# Nanobody substitutions against an ATP synthase delta/epsilon domain

The target is a Parcubacteria group protein containing the N-terminal domain of the ATP synthase F1 delta/epsilon subunit, and the sequence used may be just one domain of it. The site consists of several β-strands and their neighbouring loops.

Target sequence: MSENNMHVSVYSLGKTLYEGTVASATLPAEDGVIGILPHHVPLMTALKSGQMAVHTETGEQTFSIAGGFAYTDGKYLVVLAD

Starting nanobody (VHH, 125 residues): QVQLVESGGGLVQAGGSLRLACIASGRTFSIAYSAWFRQAPGKEREFVAAIGWDGVLRYYGESVKGRFTISRDNAKNTVYLQMNRLKPEDTAVYFCAATESYYTFLGKPRAWGFWGQGTQVTVSS

Folding the sequences together gives this model.
Amino acid sequence: MSENNMHVSVYSLGKTLYEGTVASATLPAEDGVIGILPHHVPLMTALKSGQMAVHTETGEQTFSIAGGFAYTDGKYLVVLAD
Amino acid sequence: QVQLVESGGGLVQAGGSLRLACIASGRTFSIAYSAWFRQAPGKEREFVAAIGWDGVLRYYGESVKGRFTISRDNAKNTVYLQMNRLKPEDTAVYFCAATESYYTFLGKPRAWGFWGQGTQVTVSS
């Protein structure tokens, strides 16, 4: 449970901005920054303009996005950025 | 059930440092995130910092970035808040919080199901 990862794909305008396996992510959701850990419960949320981040054991990567949508099923996190 | 107890608060001069500790007991294996919030008199609870169960995710409020560090020691079921370069505006009651939810709106107090009783931090000018 504690060593689970998720696969993250971030797409914008037909381009892949990021793809990788991460331990966690933060997203700029409409209602505030949401933290996402790997698990089995699905979530879909609208995103606003802001910073998203992905976290691995070796570091953090941040991306500016202009909004969009995110979907996760606990193993995959897909961000469709504007 | 999870119980949270804070310690380490007190009076400190501006520019000084304090380290807060939050000890969790009960069903601590179910905790997904821990956080610190603070509340000054007449203000709403303000998010300070959050940490994931494995210590990898760490997220900070804008007003404390670069001055405060959140960390954890899972062997002791303890989350720490190292507060450096303290300012009078950091004066508040600091609360430890925890959630079992793997998806959490980090800055919203309502997203957190377990709370400590708080510890007072007073920063004199």
């Amino acid at each position: 449970m504690s060593e689970n990862n998720m696969h993250v794909s971030v797409y914008s305008l037909g381009k892949t901005l990021y793809e990788g396996t991460v331990a966690s992510a933060t997203l700029p959701a409409e209602d505030g920054v949401i933290g996402i850990l790997p698990h089995h419960v699905p979530l879909m949320t609208a995103l606003k303009s802001g910073q998203m981040a992905v976290h691995t054991e070796t570091g953090e990567q941040t991306f500016s996005i202009a909004g969009g949508f995110a979907y996760t099923d606990g193993k995959y996190l897909v961000v469709l950025a504007d | 059930q999870v119980q949270l107890v804070e310690s380490g608060g007190g009076l400190v001069q501006a520019g000084g440092s304090l380290r807060l500790a939050c000890i969790a007991s009960g069903r601590t294996f179910s905790i997904a995130y821990s956080a610190w919030f603070r509340q000054a008199p007449g203000k709403e609870r303000e998010f300070v910092a959050a940490i994931g169960w494995d210590g990898v995710l760490r997220y900070y409020g804008e007003s404390v970035k670069g001055r405060f560090t959140i960390s954890r020691d899972n062997a002791k079921n303890t989350v720490y808040l190292q507060m450096n370069r303290l300012k009078p505006e950091d004066t508040a009651v600091y609360f430890c919080a925890a959630t079992e939810s793997y998806y959490t709106f980090l800055g919203k107090p309502r997203a957190w199901g377990f709370w400590g009783q708080g510890t007072q931090v007073t920063v004199s000018s």

All structures and effects on binding described here come from computation, not experiment. Residues are numbered sequentially along each chain, not by an antibody scheme, and substitutions are always in the binder.

## CDR3 and CDR1 along the target strand

The first variant is Y103K, in CDR3, where the tyrosine rests against target I36 and L43. It is expected to reduce affinity sharply relative to the starting design, which is retained. The model finds no reliable placement for the variant. A charged lysine is probably a poor replacement for a ring covering aliphatic side chains.

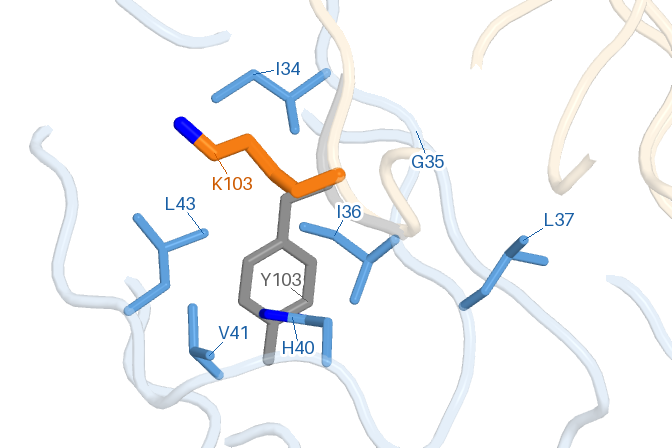
Y103K near target I36, H40 and L43, with the old side chain gray, the new one orange and target residues blue. The close-ups each come from a single predicted structure, whose polar contacts are dashed; the text goes by what most predictions agree on, which may be fewer bonds.

Y102I changes the adjacent tyrosine, which touches target L37 and shares a backbone hydrogen bond with it. The variant comes out behind in the prediction and is dropped. Its binding geometry is uncertain, so contacts cannot explain the loss.

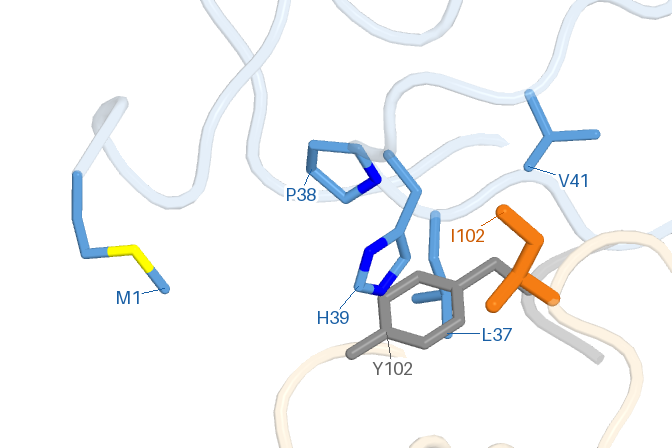
Y102I with target L37, P38, H39 and V41.

Y102V places valine at the same position beside target L37. It is predicted to be neutral, and the starting design stays. Valine keeps the backbone bond and touches target L37 and H39. The ring therefore seems dispensable, although it is unclear why the similar isoleucine fares worse.

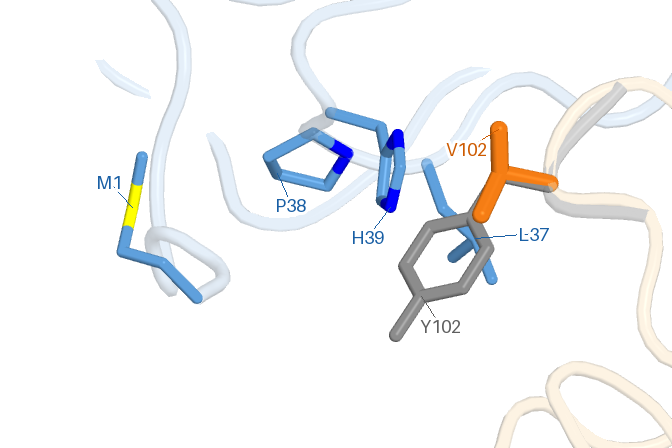
Y102V beside target L37, P38 and H39.

In CDR1, Y33V replaces a tyrosine that lies against target G35 and L37 and hydrogen-bonds to the backbone of G35, I36 and L37. Predicted affinity is about the same, and the substitution is not kept. Valine touches only L37, while binder L57 loses target T26 and H55. That the hydrogen bonds can go so cheaply suggests they bring little net benefit.

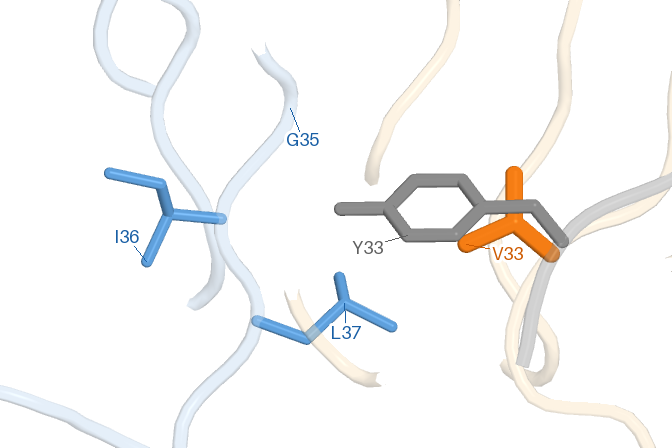
Y33V facing target G35, I36 and L37.

T104L alters a CDR3 residue whose backbone pairs with that of target G35. By the model, this variant is far less likely to bind, so threonine stays. No dependable complex emerges. Leucine has the same backbone groups, which points to the side chain: the smaller, β-branched threonine may fit better or help keep the segment extended.

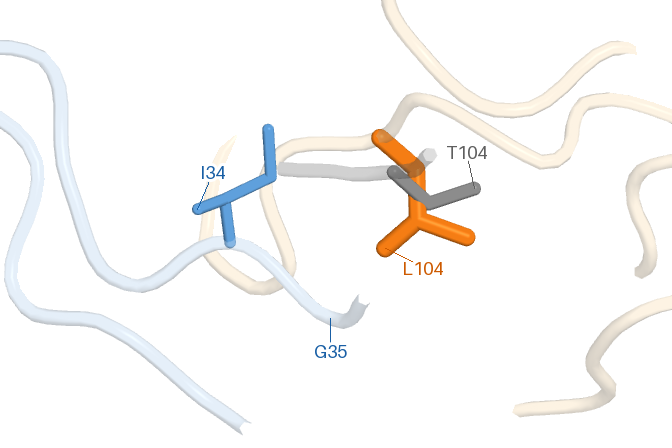
T104L laid onto the earlier design's pose, with target I34 and G35.

## The CDR2 flank and the central strand contacts

V56I lengthens a CDR2 side chain that touches target H55. The substitution is expected to enhance affinity, and this variant becomes the best design so far. Isoleucine keeps H55 and also reaches target A23, T56 and E57. The extra carbon plausibly covers more surface while preserving valine's branched shape.

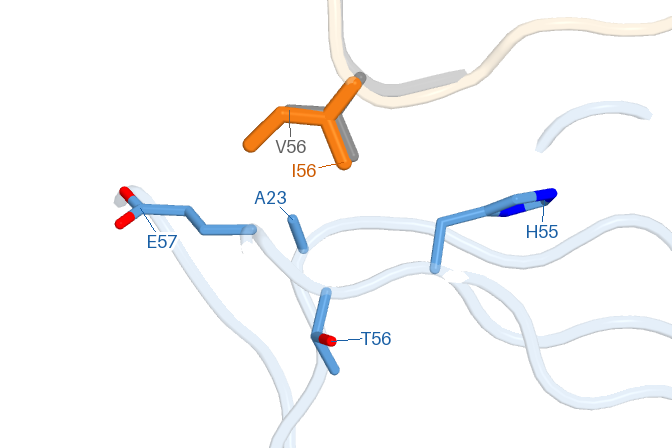
V56I among target A23, H55, T56 and E57.

On that background, Y103L and T104Y are made together. Here Y103 contacts target I34 and L43, and T104 pairs with the backbone of target G35. The combination is predicted to be strongly deleterious and is discarded. The model cannot settle on a pose. Losing the ring at 103, adding bulk at 104, or both could be responsible.

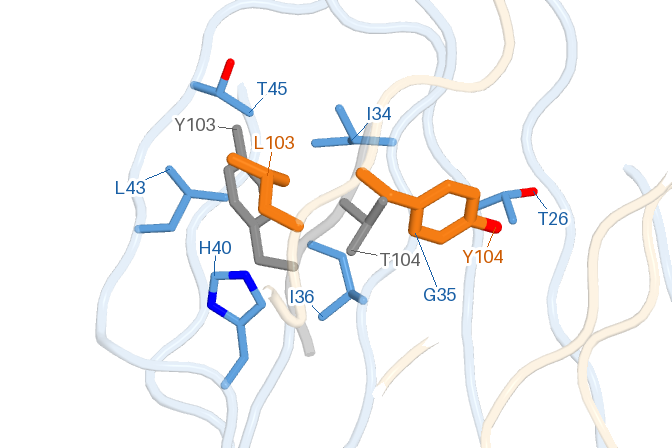
Y103L and T104Y with target I34, G35, I36 and L43.

The next variant combines Y33K with Y59W. Binder Y33 touches target G35 and L37 and bonds to the backbone of G35 and I36, while Y59 in CDR2 leans on target V33. The pair comes out far behind the best design so far in the prediction and is set aside. There is no trustworthy structure to inspect. A partly buried charge at 33 and an oversized ring at 59 are both possible causes.

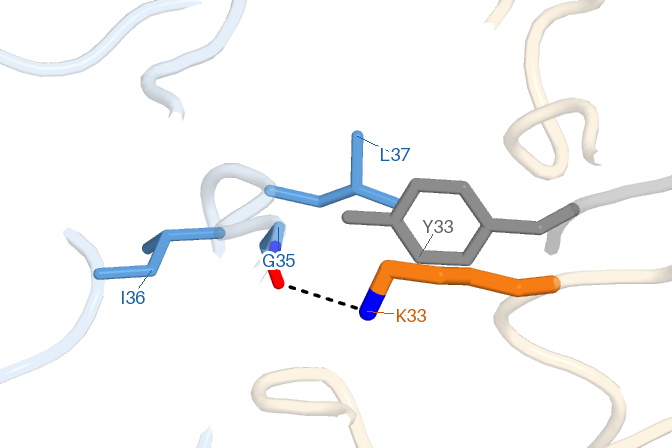
Y33K next to target G35, I36 and L37.

I56S and Y103S put serine in two separate patches: I56 meets target A23, H55, T56 and E57, and Y103 meets target I34 and L43. Affinity is expected to fall steeply, and neither is kept. The binder cannot be placed with confidence. Small polar side chains probably give up nonpolar contact, though the share of each substitution is unknown.

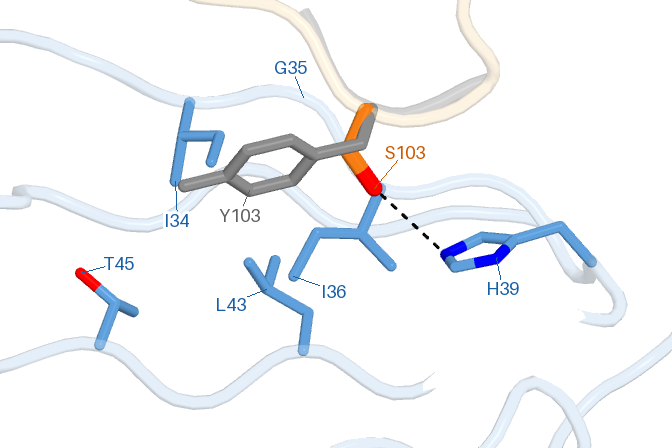
Y103S with target I34, I36 and L43.

Y102G and L106F change both ends of the CDR3 segment that pairs with the target. Y102 touches target L37 and bonds to its backbone; L106 touches target G35 and bonds to the backbone of V33. The pair is predicted to be beneficial and joins V56I in the best design so far.

Both backbone bonds survive, and F106 lies against target T26, V33 and G35. Elsewhere, binder Y103 gains target H40, while binder I56 loses target A23 and T56. The broader reach of phenylalanine may help, as may the flexibility of glycine, but neither substitution is tested alone.

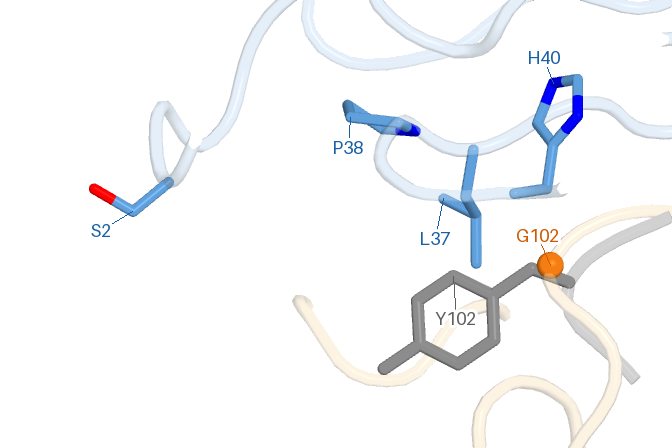
Y102G near target L37, P38 and H40.

## The strand face around target V33, G35 and L37

Y33F removes only the hydroxyl from the CDR1 tyrosine, which contacts target G35 and L37 and hydrogen-bonds to the backbone from G35 to L37. It is expected to enhance affinity greatly and is carried into the best design so far. The phenyl ring covers G35, I36 and L37, and binder W53 gains contact with L37. A likely reading is that the hydroxyl's bonds did not repay the cost of removing it from water, and that a plain ring sits more comfortably here.

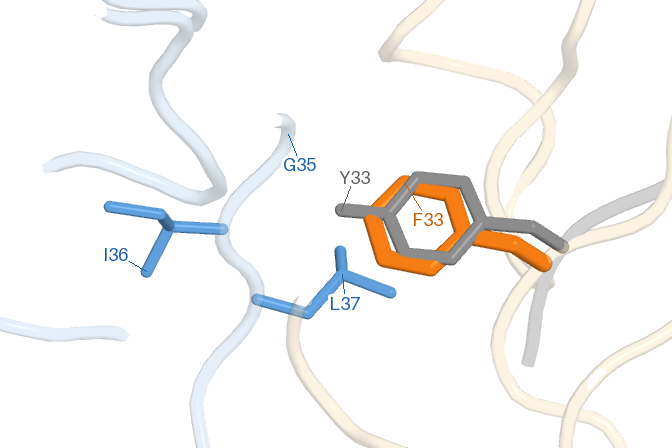
Y33F against target G35, I36 and L37.

F106Y adds a hydroxyl to the ring that touches target T26, V33 and G35. The prediction is neutral, so F106 remains. Tyrosine keeps those contacts and the backbone bond to V33, hydrogen-bonds to T26 and reaches target I34. Binder Y59 takes over from L57 in touching T26, and binder I56 regains target T56. The new hydrogen bond may only offset those the groups would otherwise make with water.

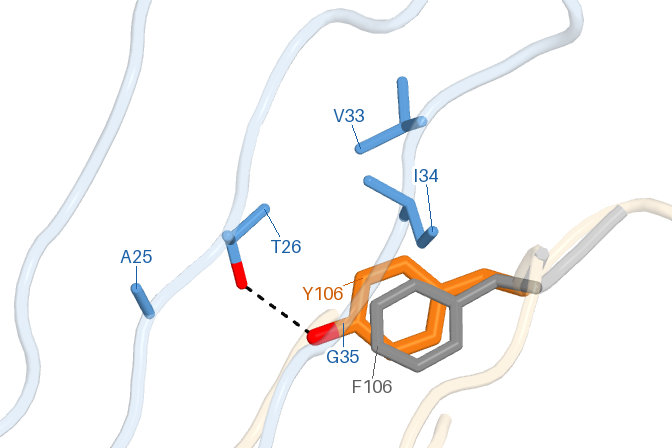
F106Y with target T26, V33, I34 and G35.

F33V puts valine in place of the ring covering target G35, I36 and L37. The variant is less likely to bind, by the model, and is not adopted. Valine only grazes L37. Binder W53 loses that residue too, while binder L57 trades target T26 and H55 for it. This agrees with the neutral Y33V result: valine roughly matches tyrosine, but seems too small to supply the nonpolar coverage of phenylalanine.

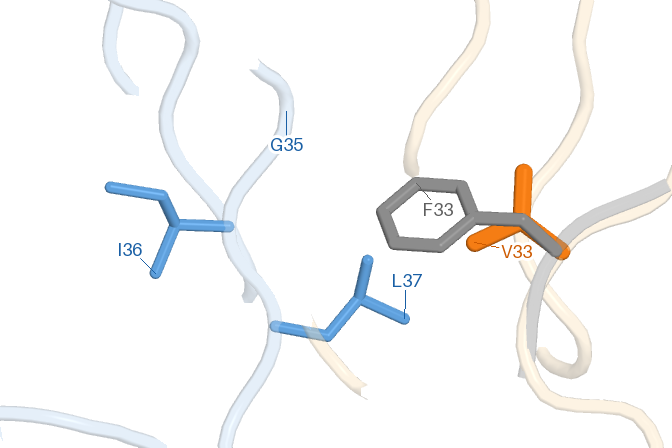
F33V beside target G35, I36 and L37.

F105Y and F106H make neighbouring CDR3 rings more polar. F105 sits against target D31, G32 and I34, and F106 against target T26, V33 and G35. Together they are predicted to be highly deleterious, and both phenylalanines stay. The modelled arrangement is too uncertain to interpret. Since tyrosine is tolerated at 106, polarity there is not a sufficient explanation; the smaller histidine ring or the hydroxyl at 105 may be at fault.

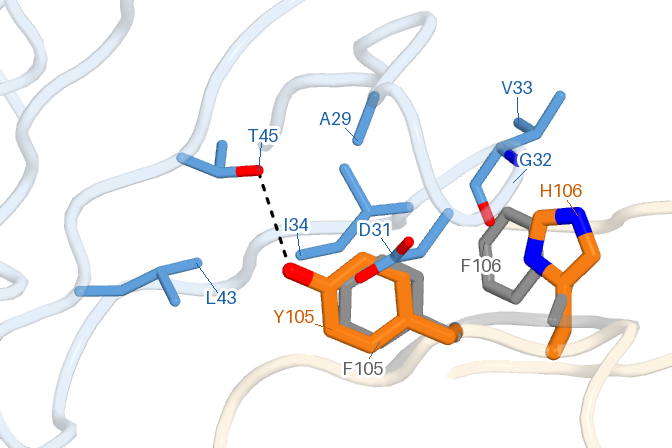
F105Y and F106H with target D31, G32, V33 and I34.

Y59L exchanges the CDR2 ring resting on target V33 for a shorter aliphatic side chain. It comes out far behind in the prediction, and Y59 is retained. Leucine hardly reaches V33, and binder F106 gains target I34 but loses T26. The tyrosine may both cover V33 and help position F106, which would make it more important than its modest contact suggests.

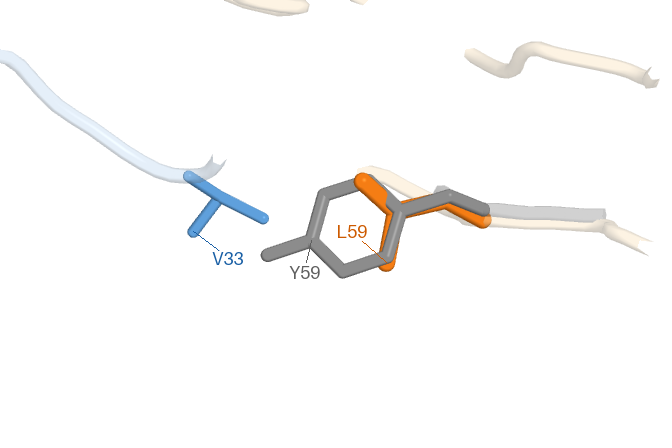
Y59L and target V33.

## The target loops bordering the site

I56Y introduces a ring where isoleucine now touches target A23, H55 and E57. Expected affinity is essentially unchanged, and I56 stays. Tyrosine contacts target A23, T56 and E57. Binder D54 gains a hydrogen bond to target S24 and contact with L37, and binder F106 reaches target I34, but binder W53 loses target N4 and L37. These gains and losses appear to cancel.

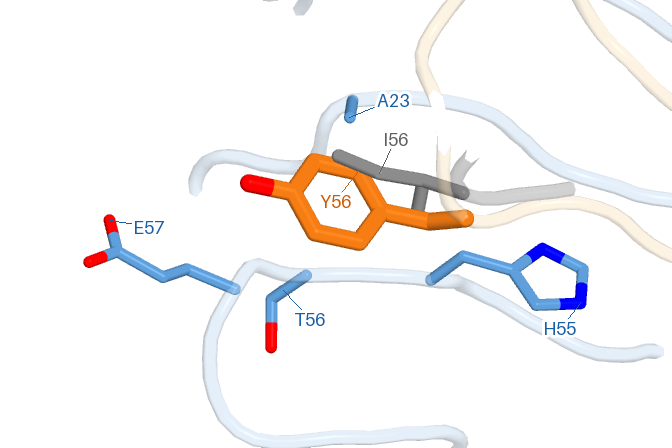
I56Y among target A23, H55, T56 and E57.

D54M is paired with F105N. Binder D54 only brushes target A23, whereas F105 lies against target D31, G32 and I34. The variant is much less likely to bind, by the model, and is not carried forward. M54 touches target N4, and N105 keeps G32 and I34 while hydrogen-bonding to the backbone and side chain of D31. Those polar bonds may be a poor exchange for a broad ring, although a cost from D54M cannot be excluded.

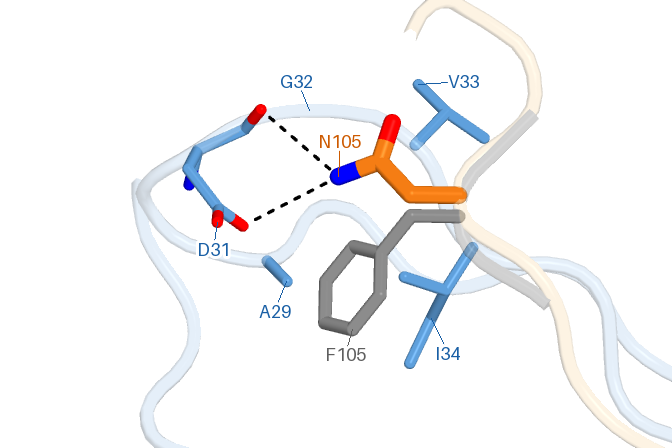
F105N near target D31, G32 and I34.

Y103R replaces a tyrosine that now contacts target I34, I36, H40 and L43. It is expected to reduce affinity, leaving the best design so far unchanged. Arginine retains H40 and L43 and bonds to the backbone of target V41, but loses both isoleucines. Binder F106 also loses its packing against target V33. As with lysine, a flexible charged chain seems to suit this largely hydrophobic patch less well than a ring.

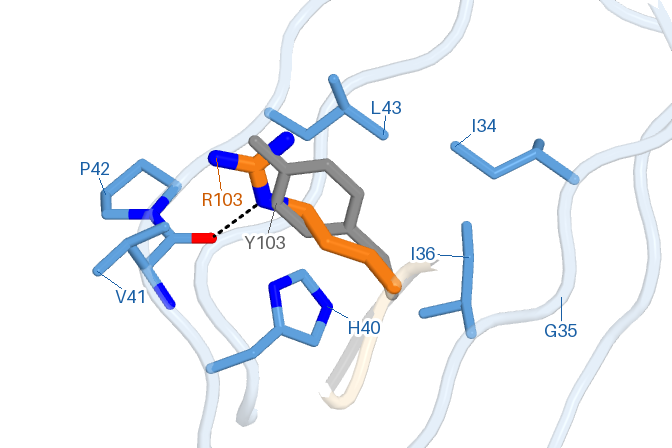
Y103R with target I34, I36, H40, V41 and L43.

## The interface as a whole

The best design overall carries Y33F, V56I, Y102G and L106F. It comes out far ahead of the starting nanobody in the prediction, and its interface is modelled with confidence.

Final sequence: QVQLVESGGGLVQAGGSLRLACIASGRTFSIAFSAWFRQAPGKEREFVAAIGWDGILRYYGESVKGRFTISRDNAKNTVYLQMNRLKPEDTAVYFCAATESGYTFFGKPRAWGFWGQGTQVTVSS

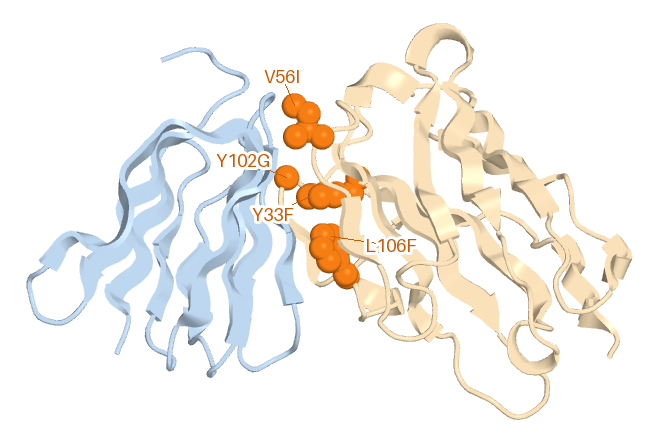
The final complex, with the target pale blue, the binder pale orange and side chains that differ from the start as orange spheres.

The predictions favor a CDR3 whose backbone pairs with the target, joining binder positions 102, 104 and 106 to target L37, G35 and V33. Around that pairing they favor rings: Y103 on target I34, I36, H40 and L43, F105 beside target D31 and G32, and phenylalanine or tyrosine at 106. Threonine is preferred at 104. Position 102 needs no ring, accepting valine, or glycine alongside F106, though isoleucine does worse.

Outside CDR3, the model prefers phenylalanine at 33, tyrosine at 59 over target V33, and isoleucine or tyrosine at 56. It disfavors positive charge at 103, leucine at 104 or 59, and shrinking F33 to valine. Across these variants, nonpolar coverage around the backbone pairing is a better guide to predicted affinity than added side-chain hydrogen bonds.